The target is a helix-turn-helix protein from Akkermansia glycaniphila, possibly one domain of a larger chain. The binder is a 115-residue nanobody, numbered sequentially along its chain.

Target sequence: MEQKRIGLNIIGENLRRIRKSKKWTQTALIAHCQIMGWQLSRESLAKVETGLRRVNDAEVCLFAKVLRCPIDALMEGADEFLLAVARHGPDVS

Starting nanobody: QVQLQESGGGLVQAGGSLRLSCAVSGITSSNYNMYWYRQAPGKQRELVAIIEPSGSTDYADSAKGRFTISRDNTKNTVYLQMDNLKPEDTAVYYCNADVSDTLYWGQGTQVTVSS

Co-folded model of the target and the binder:
């Protein structure tokens, strides 16, 4: 039974797609975060990519810098669920 | 079994140069990221440089303009050229490889920069 969960961020699927297009493992992305001074754990990254963790505006900018992509690439296709993520209702229990 | 072995460390005066090498054995592919880390006494280990299979690189601010990471995929070896060395560069330098999300570490090579 697949639960209908509203994700906690709008960038996770695009982040994973862009990371994979560079042939980076999650560990590789984390190393690039570390070198710029951002101590993001692989566990946190996994949660971001699967929508299980919120992402703030500074983190979106940092991901774009790490991946050397425009911020718009991380936002691609997100319009359909902006309201759901921004004003997330009660979790399904 | 993947193994990493660093070499090229030593004692050098400030302003000098050293070239570190890290040979990777136990894997024939070169399709993985390679890293240099360093750890000074009493400090946390810090990432210094990254090189991707494509040759694309990135550097910590403390290393930019002075350190150059490179790789020779035919020898499965990564290098760190360190120029204009400073006493604060004194540390044990470790190479590290990310092979399919598994991290492999060398045993480290000491770099000591005297003033």
């Amino acid at each position: 039974m697949e639960q209908k969960r509203i994700g906690l961020n709008i960038i996770g699927e695009n982040l994973r797609r862009i990371r994979k297009s560079k042939k980076w493992t999650q560990t590789a992305l984390i190393a690039h975060c570390q070198i710029m001074g951002w101590q993001l754990s692989r566990e946190s990254l996994a949660k971001v990519e699967t929508g299980l963790r919120r992402v703030n505006d500074a983190e979106v900018c940092l991901f774009a810098k790490v991946l050397r992509c425009p911020i718009d690439a991380l936002m691609e296709g997100a319009d359909e669920f902006l309201l759901a993520v921004a004003r997330h209702g009660p979790d399904v229990s | 079994q993947v193994q990493l072995q660093e070499s090229g460390g030593g004692l050098v005066q400030a302003g000098g140069s050293l070239r570190l090498s890290c040979a990777v054995s136990g894997i024939t592919s070169s399709n993985y990221n390679m890293y240099w880390y360093r750890q000074a006494p009493g400090k946390q280990r810090e990432l210094v440089a990254i090189i991707e299979p494509s040759g694309s690189t990135d550097y910590a601010d403390s290393a930019k303009g002075r350190f150059t990471i490179s790789r020779d995929n035919t020898k499965n070896t990564v290098y760190l050229q360190m120029d204009n060395l400073k006493p604060e560069d004194t540390a044990v330098y470790y190479c590290n490889a990310d092979v399919s999300d598994t991290l492999y570490w060398g045993q480290g090579t000491q770099v000591t920069v005297s003033s």

The site runs from the target's loop residues Trp24 and Thr25 along a helix bearing Thr27, Ala31, His32 and Ile35, and includes helical Arg42. The nanobody meets it with all three complementarity-determining regions (CDRs) and framework Leu47. All structures and outcomes here come from computational prediction, and real binding may differ. Each variant is compared with the parent sequence, the best design up to that point.

## Variant 1: Glu52 and Ser100

With threonine in place of Glu52 in CDR2 and aspartate in place of Ser100 in CDR3, the nanobody is predicted to bind better. Threonine gives up the glutamate's hydrogen bond to the target's Trp24 and only brushes that residue, while position 100 still just grazes Thr25. Elsewhere, the binder's Tyr35 gains contact with Thr27 and Ala28 and a hydrogen bond to the Ala28 backbone. Closer seating may explain the gain, though neither swap can be credited alone. Both enter the parent sequence.

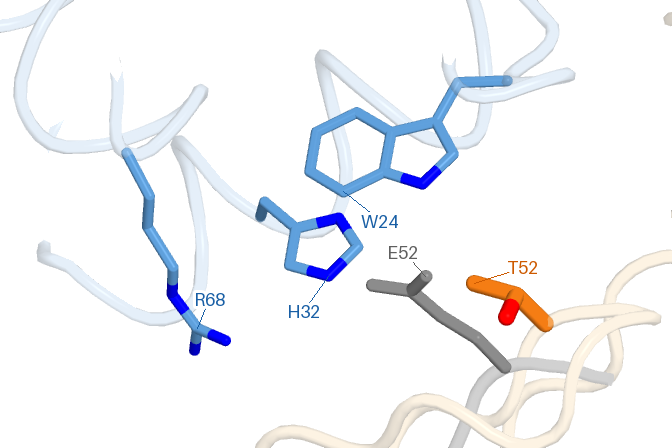
Threonine (orange) in place of Glu52 (gray), with the target's Trp24, His32 and Arg68 in blue. Dashes in these pictures mark polar contacts in a single prediction; some don't hold up in repeat predictions, and the text doesn't count them.

## Variant 2: Tyr35 and Asp100

Phenylalanine in place of Tyr35 in CDR1, together with lysine in place of Asp100, is predicted to destabilize the complex greatly, leaving no reliable binding geometry. Phenylalanine keeps the ring but lacks the hydroxyl needed for tyrosine's hydrogen bond to the target's Ala28 backbone. Lysine reverses the charge near Thr25. Either change could be responsible.

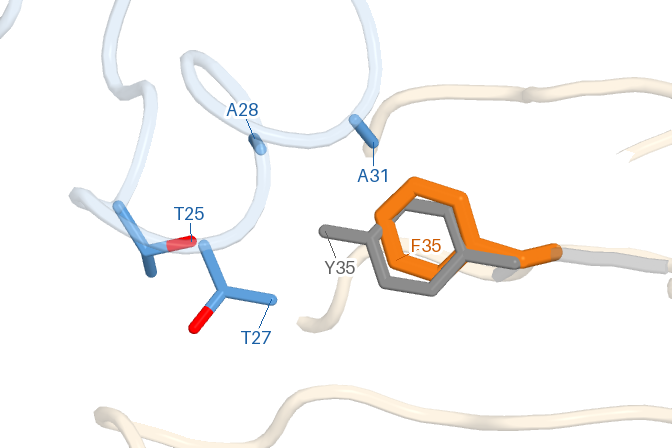
Phenylalanine in place of Tyr35, laid onto the parent's pose, with target Thr25, Thr27, Ala28 and Ala31.

## Variant 3: Asp58 and Asp101

Predicted affinity falls sharply with asparagine in place of Asp58 in CDR2 and serine in place of Asp101 in CDR3. The nanobody cannot be placed with confidence. Asp58 simply rests against the target's His32, whereas Asp101 forms a salt bridge with Arg42 and hydrogen-bonds to Thr27 and the backbone of Gln26 and Thr27. Short, neutral serine cannot reproduce that network, making it the likelier cause.

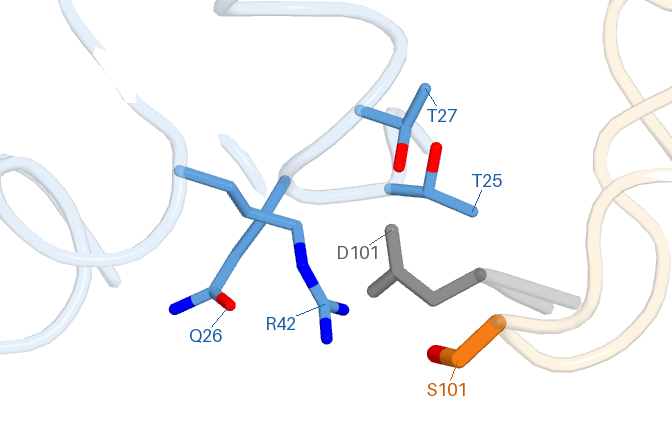
Serine in place of Asp101, laid onto the parent's pose, with target Thr25, Gln26, Thr27 and Arg42.

## Variant 4: Asp58

Alanine in place of Asp58 is expected to enhance affinity. The aspartate lies against the target's His32, while alanine makes only light contact with His32 and Ile35. Shielding a carboxylate from water is costly without a polar partner, so a methyl group may better suit this partly nonpolar patch. Ala58 joins the parent sequence.

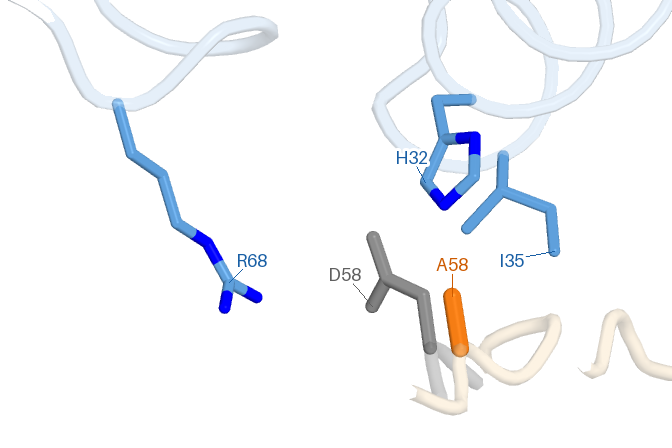
Alanine in place of Asp58, with target His32, Ile35 and Arg68.

## Variant 5: Asp101 and Leu103

Glutamine in place of Asp101 and phenylalanine in place of Leu103, both in CDR3, are together predicted to be very harmful. No dependable pose emerges. Glutamine can form hydrogen bonds, but it is longer than aspartate and has no charge to pair with the target's Arg42. Phenylalanine adds bulk where leucine meets Thr27. The two effects cannot be separated.

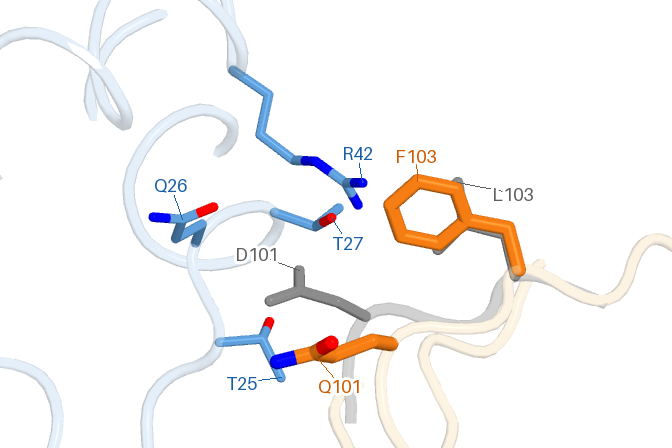
Glutamine in place of Asp101 and phenylalanine in place of Leu103, laid onto the parent's pose, with target Thr25, Gln26, Thr27 and Arg42.

## Variant 6: Pro53

With serine in place of Pro53 in CDR2, predicted affinity rises markedly. Neither residue makes lasting contact with the target, so the contacts do not explain the result. Proline restricts backbone geometry, and removing it may let the loop adopt a more suitable shape. Ser53 is carried into the parent sequence.

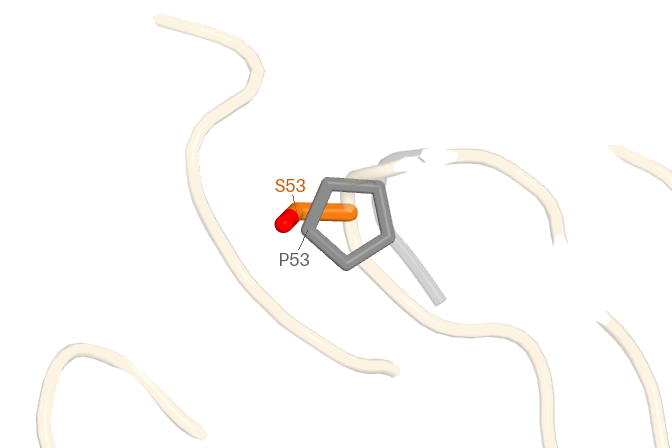
Serine in place of Pro53, with no target residue near enough to be drawn.

## Variant 7: Ile50

A variant with threonine in place of Ile50 in CDR2 is predicted to bind much worse. Isoleucine fits against the target's Ala31, His32 and Ile35, which the smaller, more polar threonine only skims. The binder's Thr52 and Ala58 gain contact with Trp24 and Ile35, respectively, but this apparently cannot replace the lost hydrophobic packing.

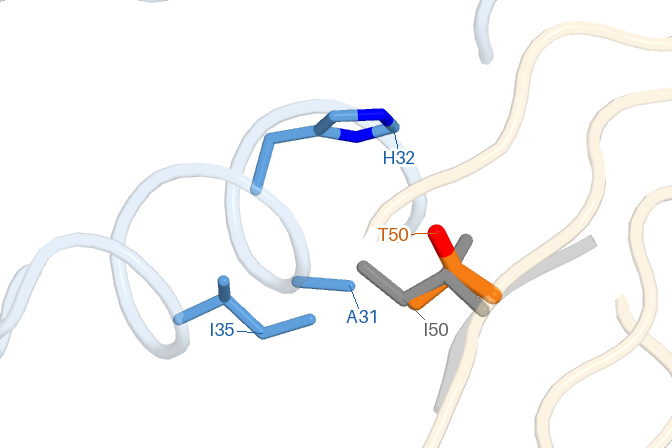
Threonine in place of Ile50, with target Ala31, His32 and Ile35.

## Variant 8: Tyr35 and Tyr59

Proline in place of Tyr35, combined with tryptophan in place of Tyr59 in CDR2, is expected to reduce affinity severely. The binding geometry becomes uncertain. Proline cannot match tyrosine's reach across the target's Thr27, Ala28 and Ala31, and may distort its own strand. Tyr59 has only marginal contact with Ile35, so proline is the stronger suspect, although tryptophan may contribute.

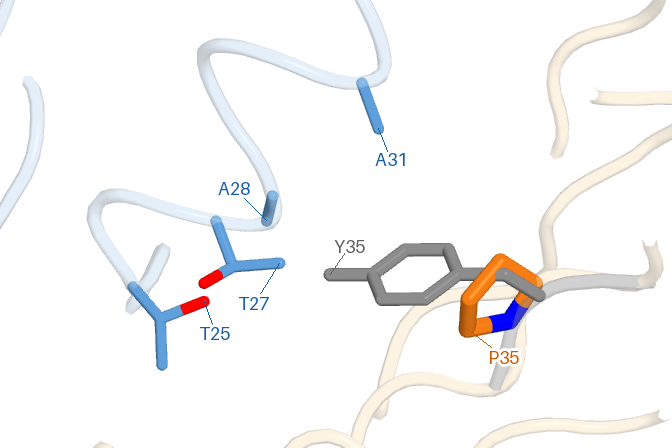
Proline in place of Tyr35, laid onto the parent's pose, with target Thr25, Thr27, Ala28 and Ala31.

## Variant 9: Asp98

Predicted affinity falls with glutamate in place of Asp98 in CDR3. Like aspartate, glutamate hydrogen-bonds to the target's Thr25 and lies against Thr25 and Thr27. However, the binder's Asp101 loses its packing against Thr25 and Gln26 and its hydrogen bond to the Gln26 backbone. The extra methylene group seems to preserve local contacts at a neighbor's expense.

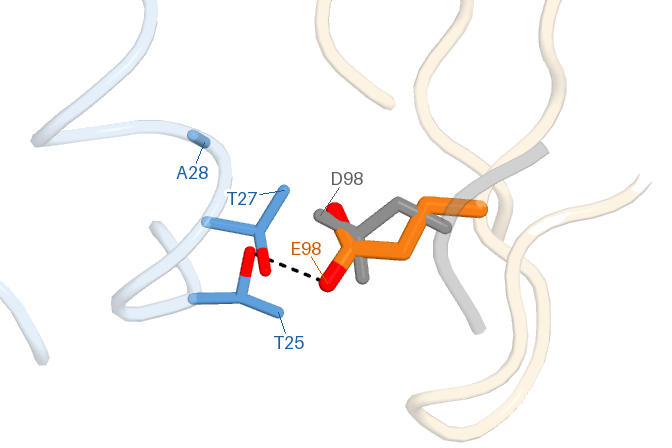
Glutamate in place of Asp98, with target Thr25, Thr27 and Ala28.

## Variant 10: Asp98

Valine in place of Asp98 is predicted to destabilize the complex strongly, and no convincing pose remains. Its branched, nonpolar side chain cannot hydrogen-bond to the target's Thr25. Taken with the milder effect of glutamate, this suggests that the position needs a hydrogen-bonding group, preferably at aspartate's length.

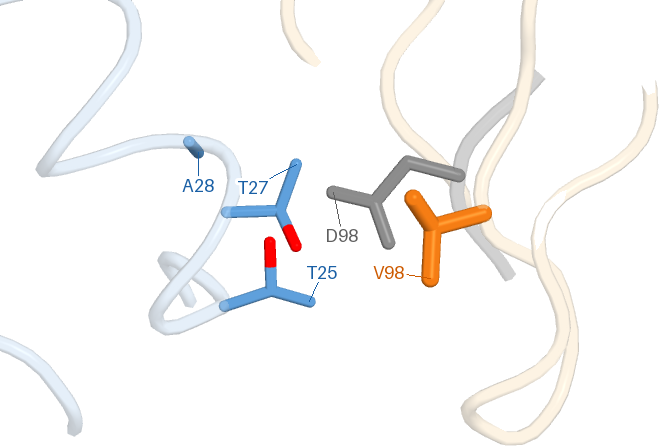
Valine in place of Asp98, laid onto the parent's pose, with target Thr25, Thr27 and Ala28.

## Variant 11: Tyr35 and Leu103

With leucine in place of Tyr35 and phenylalanine in place of Leu103, the nanobody is predicted to bind far worse. Its position on the target is unresolved. Leucine is hydrophobic but offers neither a flat ring nor a hydrogen bond to the target's Ala28. Both parent residues contact Thr27, so either swap could upset the fit there.

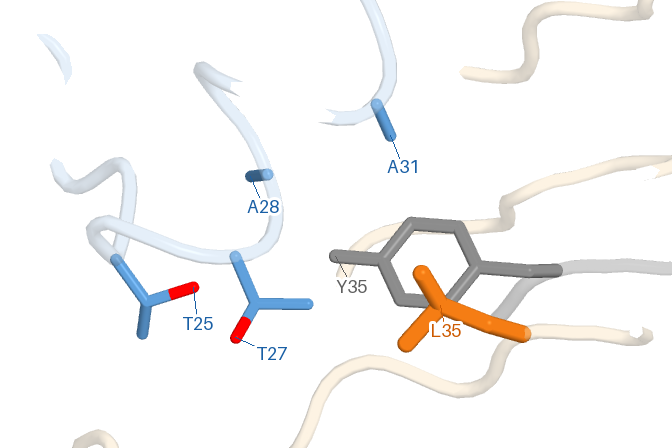
Leucine in place of Tyr35, with target Thr25, Thr27, Ala28 and Ala31.

## Variant 12: Ala58

Valine in place of Ala58 is expected to reduce affinity greatly. It makes fuller contact with the target's His32 and Ile35 than alanine does, so the contacts alone do not explain the loss. Since alanine also fares better than aspartate, space may be limited here, with larger side chains hindering the seating of the rest of the interface.

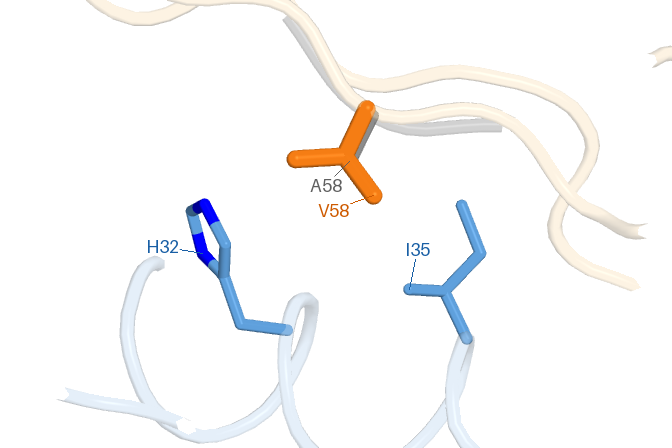
Valine in place of Ala58, with target His32 and Ile35.

## Variant 13: Thr52 and Asp101

Predicted affinity drops steeply with valine in place of Thr52 and arginine in place of Asp101. No trustworthy arrangement of the complex is found. Valine resembles threonine in shape, and Thr52 only grazes the target's Trp24 and His32. Arginine, by contrast, would bring a long, positive side chain toward the target's Arg42. Repulsion replacing a salt bridge is the more plausible cause, though the swaps are not separated.

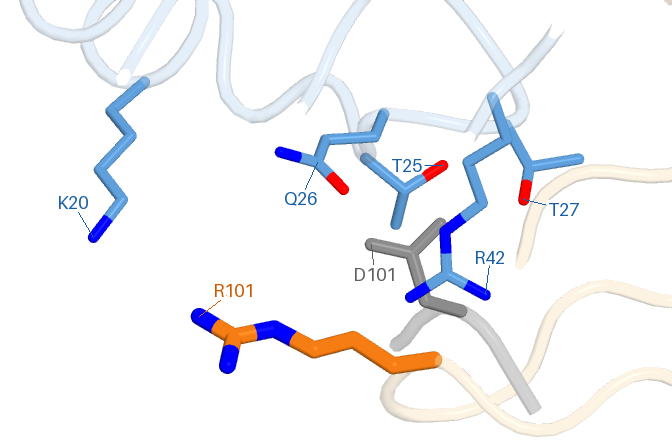
Arginine in place of Asp101, laid onto the parent's pose, with target Lys20, Thr25, Gln26, Thr27 and Arg42.

## Variant 14: Asp101

Tryptophan in place of Asp101 is predicted to be highly harmful. The nanobody adopts a different pose, with the tryptophan against the target's Leu82 and the aspartate's contacts with Thr25, Gln26, Thr27 and Arg42 gone. This single swap supports the inference that the polar site needs a compact, negatively charged partner.

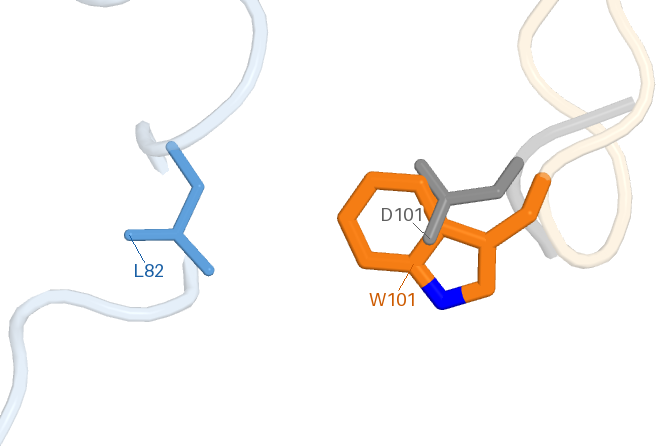
Tryptophan in place of Asp101, with the parent binder laid onto the new pose and target Leu82 drawn.

## Variant 15: Ala58 and Leu103

A variant with tyrosine in place of Ala58 and aspartate in place of Leu103 is predicted to bind much worse. It has no well-defined pose. Tyrosine puts a large ring beside the target's His32 and Ile35, where even valine is unfavorable, and aspartate replaces a nonpolar contact with Thr27 by a charge. Both could contribute.

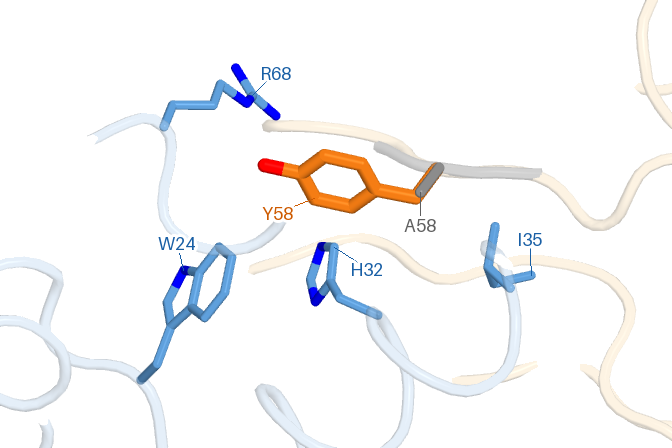
Tyrosine in place of Ala58, laid onto the parent's pose, with target Trp24, His32, Ile35 and Arg68.

## Variant 16: Tyr35

Glutamine in place of Tyr35 is predicted to destabilize the complex severely, leaving the docking uncertain. Glutamine can donate a hydrogen bond, but it is shorter and more flexible than tyrosine and has no ring to cover the target's Thr27, Ala28 and Ala31. Hydrogen-bonding ability alone therefore appears insufficient.

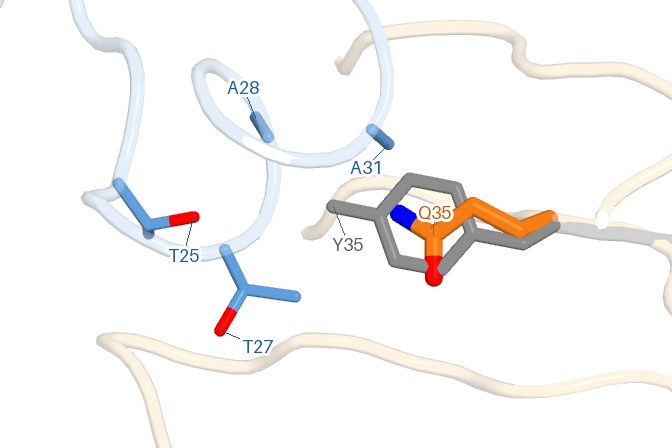
Glutamine in place of Tyr35, with target Thr25, Thr27, Ala28 and Ala31.

## What the target favors

The best design is variant 6, which carries Thr52, Ser53, Ala58 and Asp100. It is predicted to bind far better than the starting nanobody, with a confidently modelled interface.

Final nanobody: QVQLQESGGGLVQAGGSLRLSCAVSGITSSNYNMYWYRQAPGKQRELVAIITSSGSTAYADSAKGRFTISRDNTKNTVYLQMDNLKPEDTAVYYCNADVDDTLYWGQGTQVTVSS

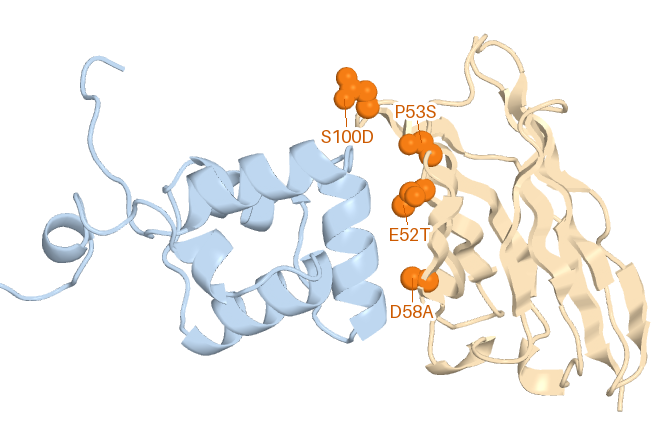
The final complex, with the target in pale blue, the binder in pale orange and side chains that differ from the start as orange spheres.

The predictions favor short acidic side chains at the polar end of the site. The binder's Asp101 pairs with the target's Arg42 and hydrogen-bonds to Gln26 and Thr27, while Asp98, joined by Asn33, hydrogen-bonds to Thr25. Along the helix, they favor tyrosine at binder position 35, combining a ring with a hydrogen bond to the Ala28 backbone, and hydrophobic Ile50 against Ala31, His32 and Ile35. The binder's Leu47 and Leu103 add packing, although neither is varied alone.

At the margins, the predictions prefer small alanine at binder position 58 and serine over proline at 53, with Thr52 and Asp100 supported only as a pair. They argue against added bulk at 58, a smaller polar residue at 50, a longer or nonpolar side chain at 98, and the loss of Tyr35 or Asp101.